The starting design is a 70-residue helical minibinder that rests its first and fourth helices against a DUF5615 domain-containing protein from Cytophagales. All structures here are predicted, and the binding outcomes are computed from them rather than measured.

Target: MKFIVDECTGPRVADWLIEKGFDVFSVFRQGRGMKDIQILQKATEEQRIIITNDRDFGELIFKTGLPHKGVIFMRLKDETSGNKVEILSRFFETNIDLINNVNFIVVTEESIRVRMIRKV

Starting design: SVFEYLFEILIEGSDEIDEQIENNPEAFVYLIFEIEKDKLSKEEKKKRSKLFLIYFGNIEKLLKAYKKYQ

The two are predicted to dock like this:
Amino acid sequence: MKFIVDECTGPRVADWLIEKGFDVFSVFRQGRGMKDIQILQKATEEQRIIITNDRDFGELIFKTGLPHKGVIFMRLKDETSGNKVEILSRFFETNIDLINNVNFIVVTEESIRVRMIRKV
Amino acid sequence: SVFEYLFEILIEGSDEIDEQIENNPEAFVYLIFEIEKDKLSKEEKKKRSKLFLIYFGNIEKLLKAYKKYQ
């Protein structure tokens, strides 16, 4: 699986995914200053799952309606890097098939909501 | 806008919204497609339908209600 982690989500999440053996583009480390639309285009072209906690970016992905490989949108009360990694770690342990199925996934401390993308 | 409203439904997914979808999917579809419909261009109406199907069309009750609304 390939990922792109937006700048706001941060490098600790990207580093954790690299440690798990995934192909990761870290916007913070490798693409500082990339605009949201550029990030979305790169994710689509390179078949990368987007990880973001940025509401404005999440809305842009939604409005674009372009084919994408999937989105993990984090809505966390505690936005520390440690909590982001902890929540994602729990999600990955039990939900890997949801990540692979081209979904828009909303993750909170307490819940996982999956919006399966219907190809039109 | 309707697109902001649809996005809010997508990411908030509150128990209240989920219950409304389960209990009255026809009213939910009607509300979505009636909001600001006279202010939208033909292109914007098509985009609204496309986005609804992409993100909500896998919810069987909503897809059924959408087809009736057509």

The binder's Leu6, Phe7, Leu10, Leu51 and Tyr55 gather around target Phe62, while its Ile11 lies against target strand residues Phe73, Arg75 and Val106. Nearby, binder Glu8 and Glu12 form salt bridges with target arginines. Binder Ile54 and Asn58 hold the target's C-terminal stretch, from Met116 to Val120. This design is the first reference, and each mutant is built on and compared with the reference of the moment, the best design so far.

With E12N, the modelled interface improves. In the loop after the first helix, Glu12 forms salt bridges with target Arg55 and Arg75, whereas Asn12 hydrogen-bonds to Arg75 alone. The shorter, neutral side chain may fit this loop better, although the contacts do not show why giving up salt bridges helps. E12N is carried forward.

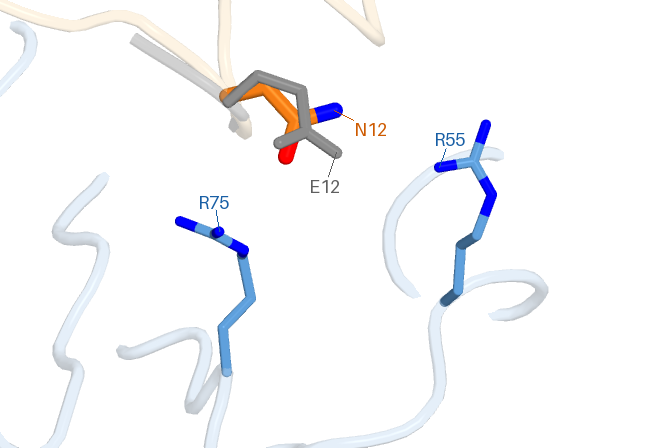
E12N beside target Arg55 and Arg75, with the old side chain gray, the new one orange and target residues blue. Throughout, dashed lines are the polar contacts of just the one model drawn; the description keeps to bonds found in a majority of the models.

L10Y makes predicted binding much weaker. Leu10, in the first helix, sits among target Phe62, Phe104 and Arg115, and the mutant cannot be placed reliably. A bulkier ring with a polar tip probably does not fit that space.

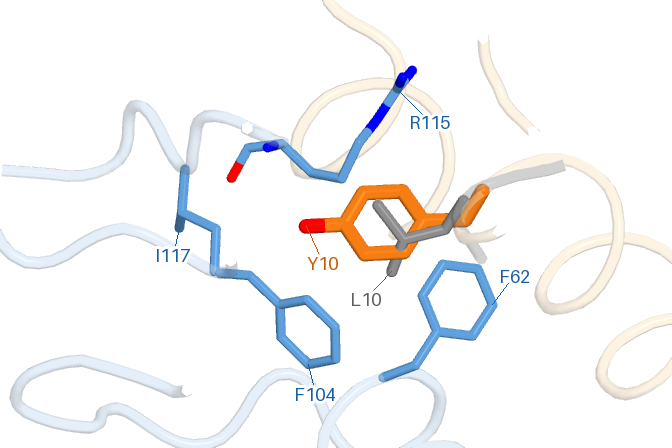
L10Y with target Phe62, Phe104, Arg115 and Ile117.

For N12E+I35K+N58D+L62Y, the modelled interface deteriorates. Glu12 regains its salt bridge with target Arg75, but Asp58 only grazes target Met116, and binder Gly13 loses its backbone hydrogen bond to target Arg113. Binder positions 35 and 62 make no lasting target contact in either form. Undoing E12N plausibly contributes, though the changes are not separated here.

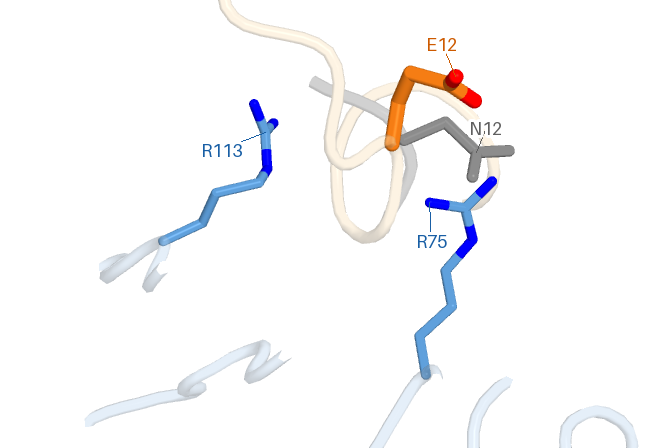
N12E with target Arg75 and Arg113.

Predicted binding is far weaker for F3M+L6R+Y55S+L63Y, which has no dependable pose. In the reference, Leu6 and Tyr55 both lean on target Phe62, and Tyr55 also meets target Phe104 and hydrogen-bonds to His68. Binder Phe3 and Leu63 are peripheral. Adding a charge to the hydrophobic cluster while removing a ring from it is a likely cause.

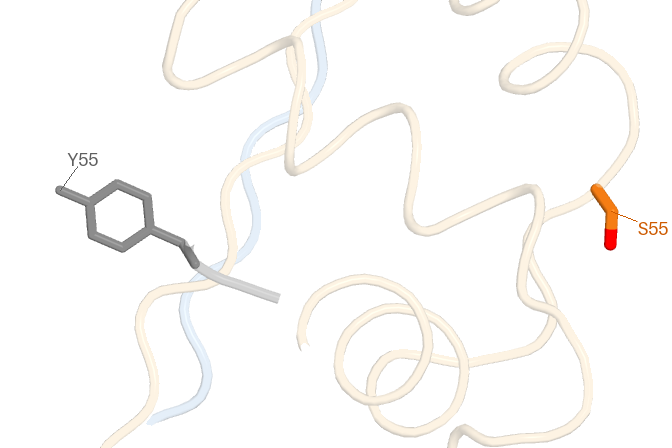
Y55S, with the old binder laid onto the new pose and no target residue near enough to draw.

I54R, in the fourth helix, weakens predicted binding. Arg54 keeps the backbone hydrogen bond with target Arg118, adds hydrogen bonds to the backbone of target Gly65 and Leu66, and lies against Gly65 and Ile117. It gives up the isoleucine's packing with target Val120, and the new contacts apparently do not compensate.

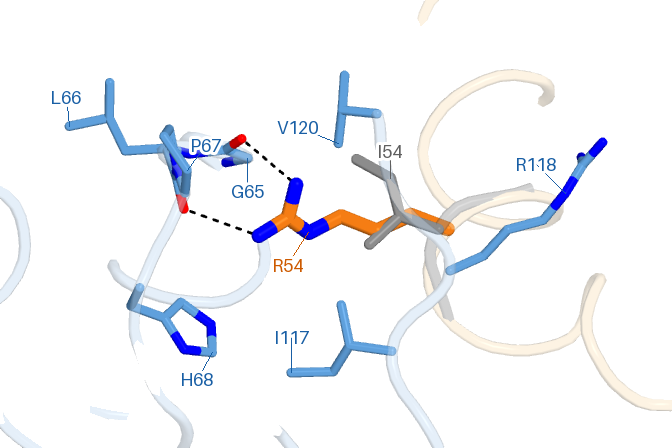
I54R with target Gly65, Leu66, Ile117, Arg118 and Val120.

The modelled interface deteriorates with N58G. Asn58, in the loop after the fourth helix, rests on target Met116, and the mutant's placement is uncertain. Glycine removes the side chain and makes the backbone more flexible, either of which could matter in this version of the loop.

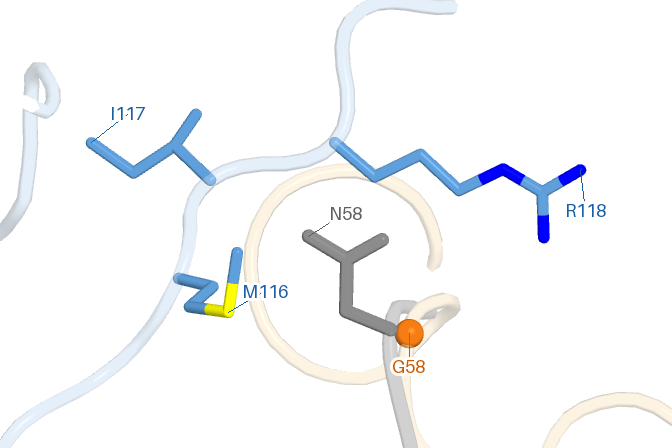
N58G beside target Met116, Ile117 and Arg118.

I9L leaves predicted binding about the same. Both isomers only brush target Arg115 from the first helix, so side-chain branching seems to matter little here. The reference keeps Ile9.

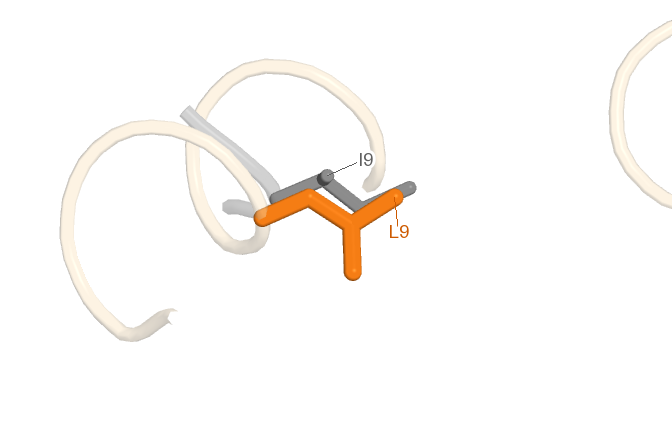
I9L, with no target residue near enough to draw.

With I11S+G13Q+K47S+K50S, the modelled interface deteriorates sharply and no reliable pose emerges. In the reference, Ile11 contacts target Phe73, the Gly13 backbone bonds to target Arg113, and Lys47 bonds to the backbone of target Lys63, while Lys50 hardly reaches the target. Lost hydrophobic bulk, an altered loop and shortened reach could each contribute.

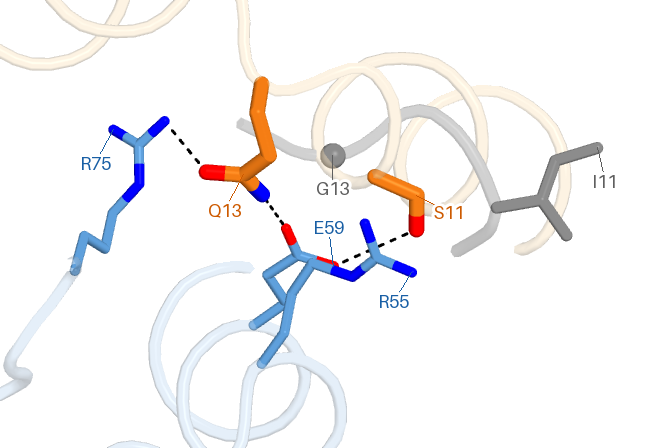
I11S and G13Q with target Arg55, Glu59 and Arg75, the old binder laid onto the new pose.

F7N gives much weaker predicted binding. The Phe7 ring spreads across Arg55, Gly58, Glu59 and Phe62 of a target helix, where the glycine leaves room for a flat group. Small, polar asparagine probably cannot cover this patch, and the mutant finds no settled position.

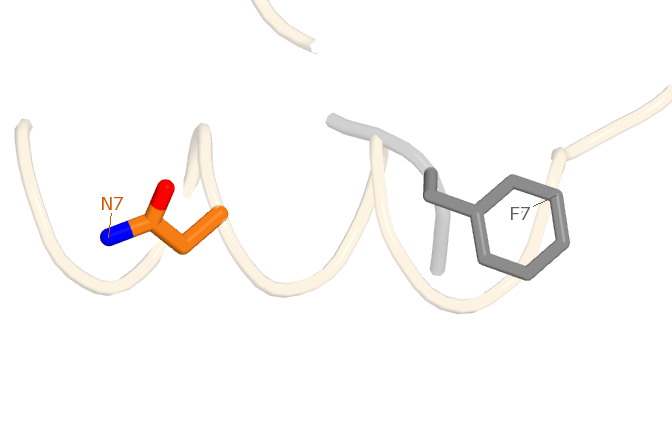
F7N, with the old binder overlaid on the new pose and no target residue within drawing range.

F7Y also weakens predicted binding greatly. Tyrosine keeps the ring that lies over target Gly58 and Phe62, yet the pose becomes uncertain. Together with F7N, this suggests that the site needs a nonpolar ring and cannot accommodate an added hydroxyl.

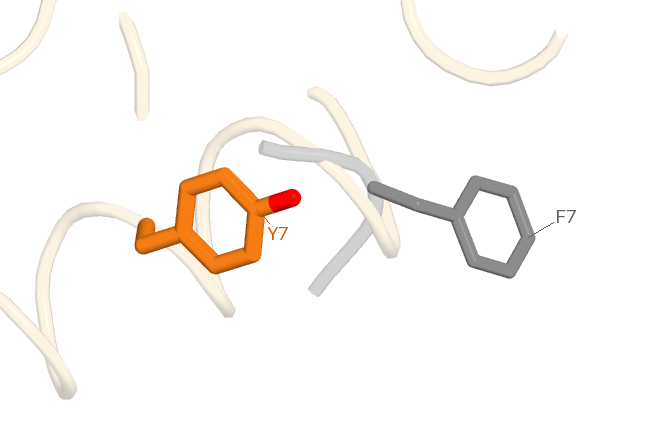
F7Y, with the old binder overlaid on the new pose and no target residue close enough to show.

Under N58W, the modelled interface deteriorates severely. The modest contact of Asn58 with target Met116 gives way to an unresolved pose. Tryptophan may be too large for the space between this loop and the target.

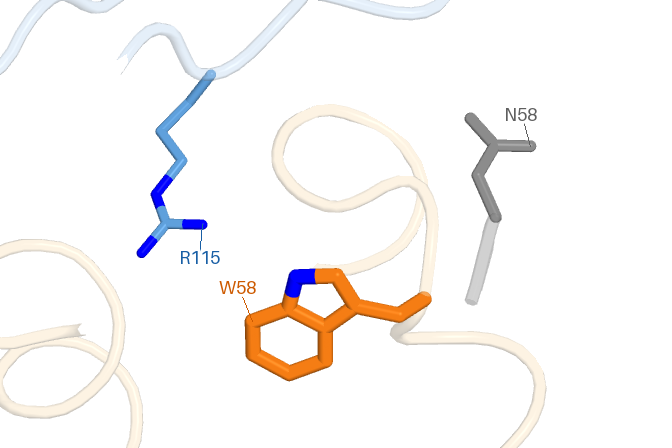
N58W with target Arg115, the old binder laid onto the new pose.

L6F+L10M+I11V+G13Y has weaker predicted binding. The first three changes stay hydrophobic but reshape the surface that meets target Phe62, Phe73 and Phe104, and the fourth puts a large ring in the loop by target Arg113. Shape may matter as well as hydrophobicity, but the pose is uncertain and no single change can be blamed.

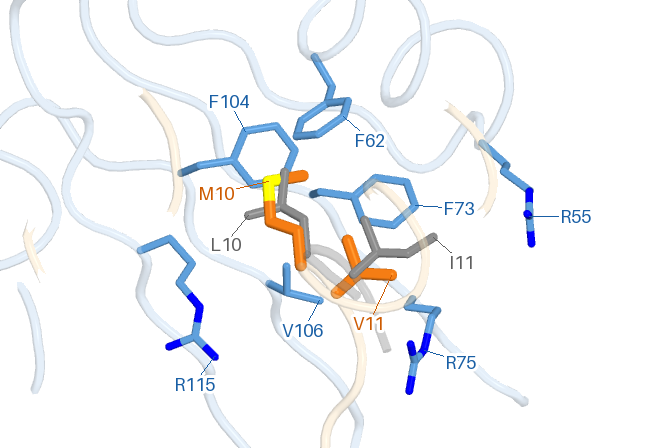
I11V and L10M with target Phe62, Phe73, Arg75, Phe104, Val106 and Arg115.

Predicted binding is much weaker with L10E, and the binder has no clear placement. Although target Arg115 offers a possible charge partner, glutamate would also be buried against target Phe62 and Phe104. As with L10Y, the result points to a snug, nonpolar site.

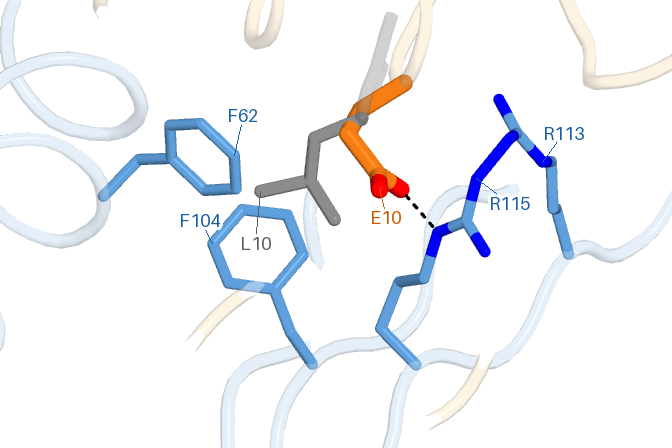
L10E with target Phe62, Phe104, Arg113 and Arg115.

N58D on its own causes a large deterioration of the modelled interface. Aspartate is about the size of the asparagine that rests on target Met116, so its charge or the missing hydrogen-bond donor may be responsible. With no trustworthy pose, it remains unexplained why the earlier combination containing N58D suffers less.

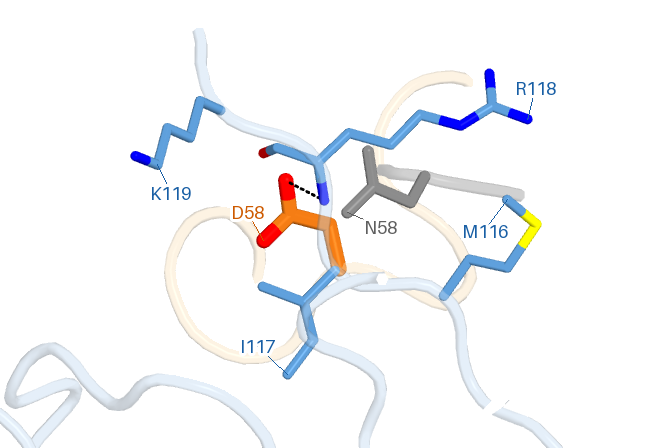
N58D with target Met116 through Lys119, the old binder laid onto the new pose.

L51H leads to weaker predicted binding. Leu51 presses on target Phe62 and Lys63 from the fourth helix, while the mutant's contacts cannot be assigned with confidence. A polar imidazole is probably a poorer partner for the phenyl ring and the lysine's hydrocarbon stem.

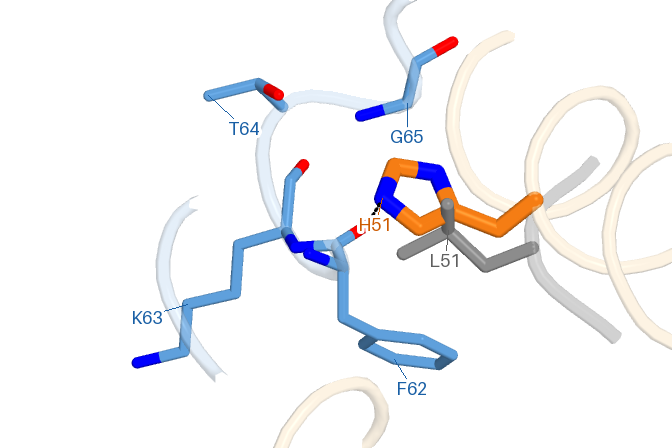
L51H with target Phe62, Lys63, Thr64 and Gly65.

L31E improves the modelled interface. Neither residue at this third-helix position holds a contact with the target, so the contacts do not explain the gain, and an indirect effect on the binder's fold is only a possibility. L31E joins E12N in the reference.

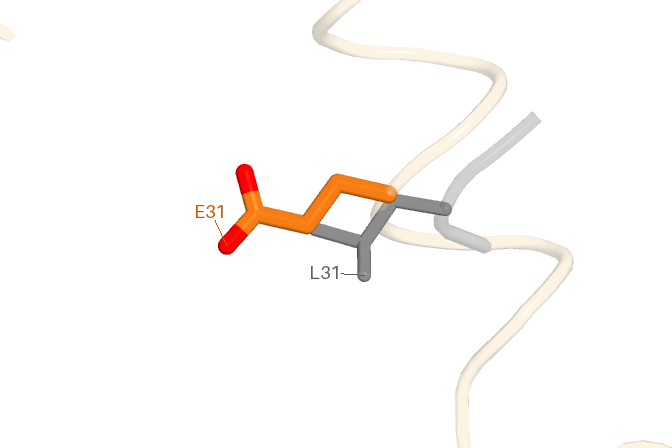
L31E, with no target residue near enough to draw.

With K67L, predicted binding is far weaker. This fifth-helix position has no stable target contact before or after, yet binder Ile11 loses its packing with target Phe104, and binder Tyr55 loses its hydrogen bond to target His68. Replacing a charged residue with a hydrophobic one may shift how the helices sit.

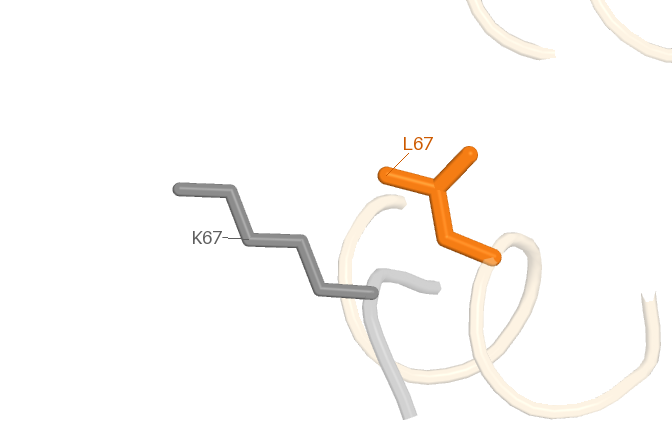
K67L, with the old binder laid onto the new pose and no target residue within drawing range.

For G13P+I32V+N58G+I59E, the modelled interface improves greatly. Pro13 trades the glycine's backbone hydrogen bond for packing against target Val106 and Arg113, and may stiffen the loop. Glu59 forms a salt bridge with target Arg115, which Ile59 only skims, and binder Asp18 gains one with the same arginine. Binder position 32 stays out of contact.

There are losses too. Gly58 lacks the hydrogen bonds that Asn58 makes in this reference to the backbone of target Met116 and Ile117, and binder Phe3 and Ile11 no longer pack against target Lys63 and Val106, respectively. Since N58G alone is unfavorable in an earlier reference, its new context probably offsets or alters its effect, but no one change can be credited. All four are carried forward.

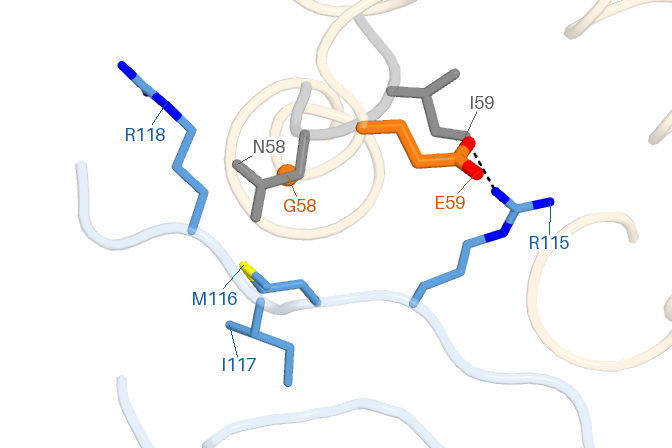
N58G and I59E with target Arg115, Met116, Ile117 and Arg118.

The best design overall is E12N+G13P+L31E+I32V+N58G+I59E, with a confidently modelled interface and much stronger predicted binding than the starting design.

Final design: SVFEYLFEILINPSDEIDEQIENNPEAFVYEVFEIEKDKLSKEEKKKRSKLFLIYFGGEEKLLKAYKKYQ

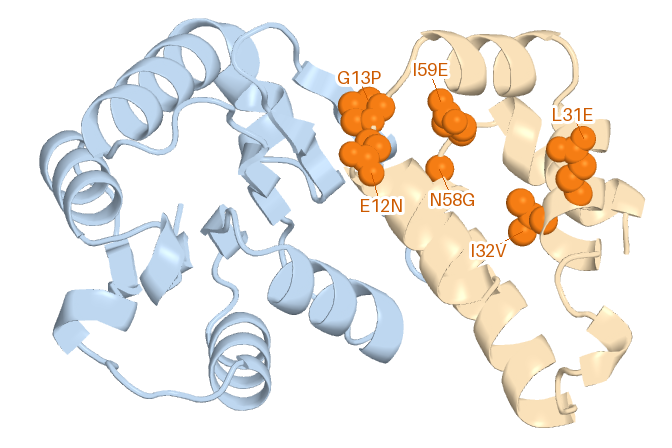
The whole final complex, with the target pale blue, the binder pale orange and side chains that differ from the start as orange spheres.

The predictions favor a closely fitted hydrophobic face around target Phe62 and Phe104. Single changes support phenylalanine at binder position 7 and leucine at 10 and 51, along with isoleucine at 54 against target Val120. Binder Leu6, Ile11 and Tyr55 complete this face, although they are varied only in combinations. At the rim, the predictions favor Asn12 beside target Arg75 and, as part of a joint change, Pro13 against target Val106 and Glu59 near target Arg115. Binder Glu8, Asp15 and Asp18 supply further acidic partners for the target's arginines.

The same predictions argue against polar, charged or larger side chains in the central cluster, even a hydroxyl on Phe7, and against aspartate or tryptophan at binder position 58, where glycine fares well only alongside other changes. A salt bridge is not automatically a gain, as binder position 12 shows, and residues outside the interface need care, since the models prefer the charged Glu31 and Lys67 to leucine at either binder position.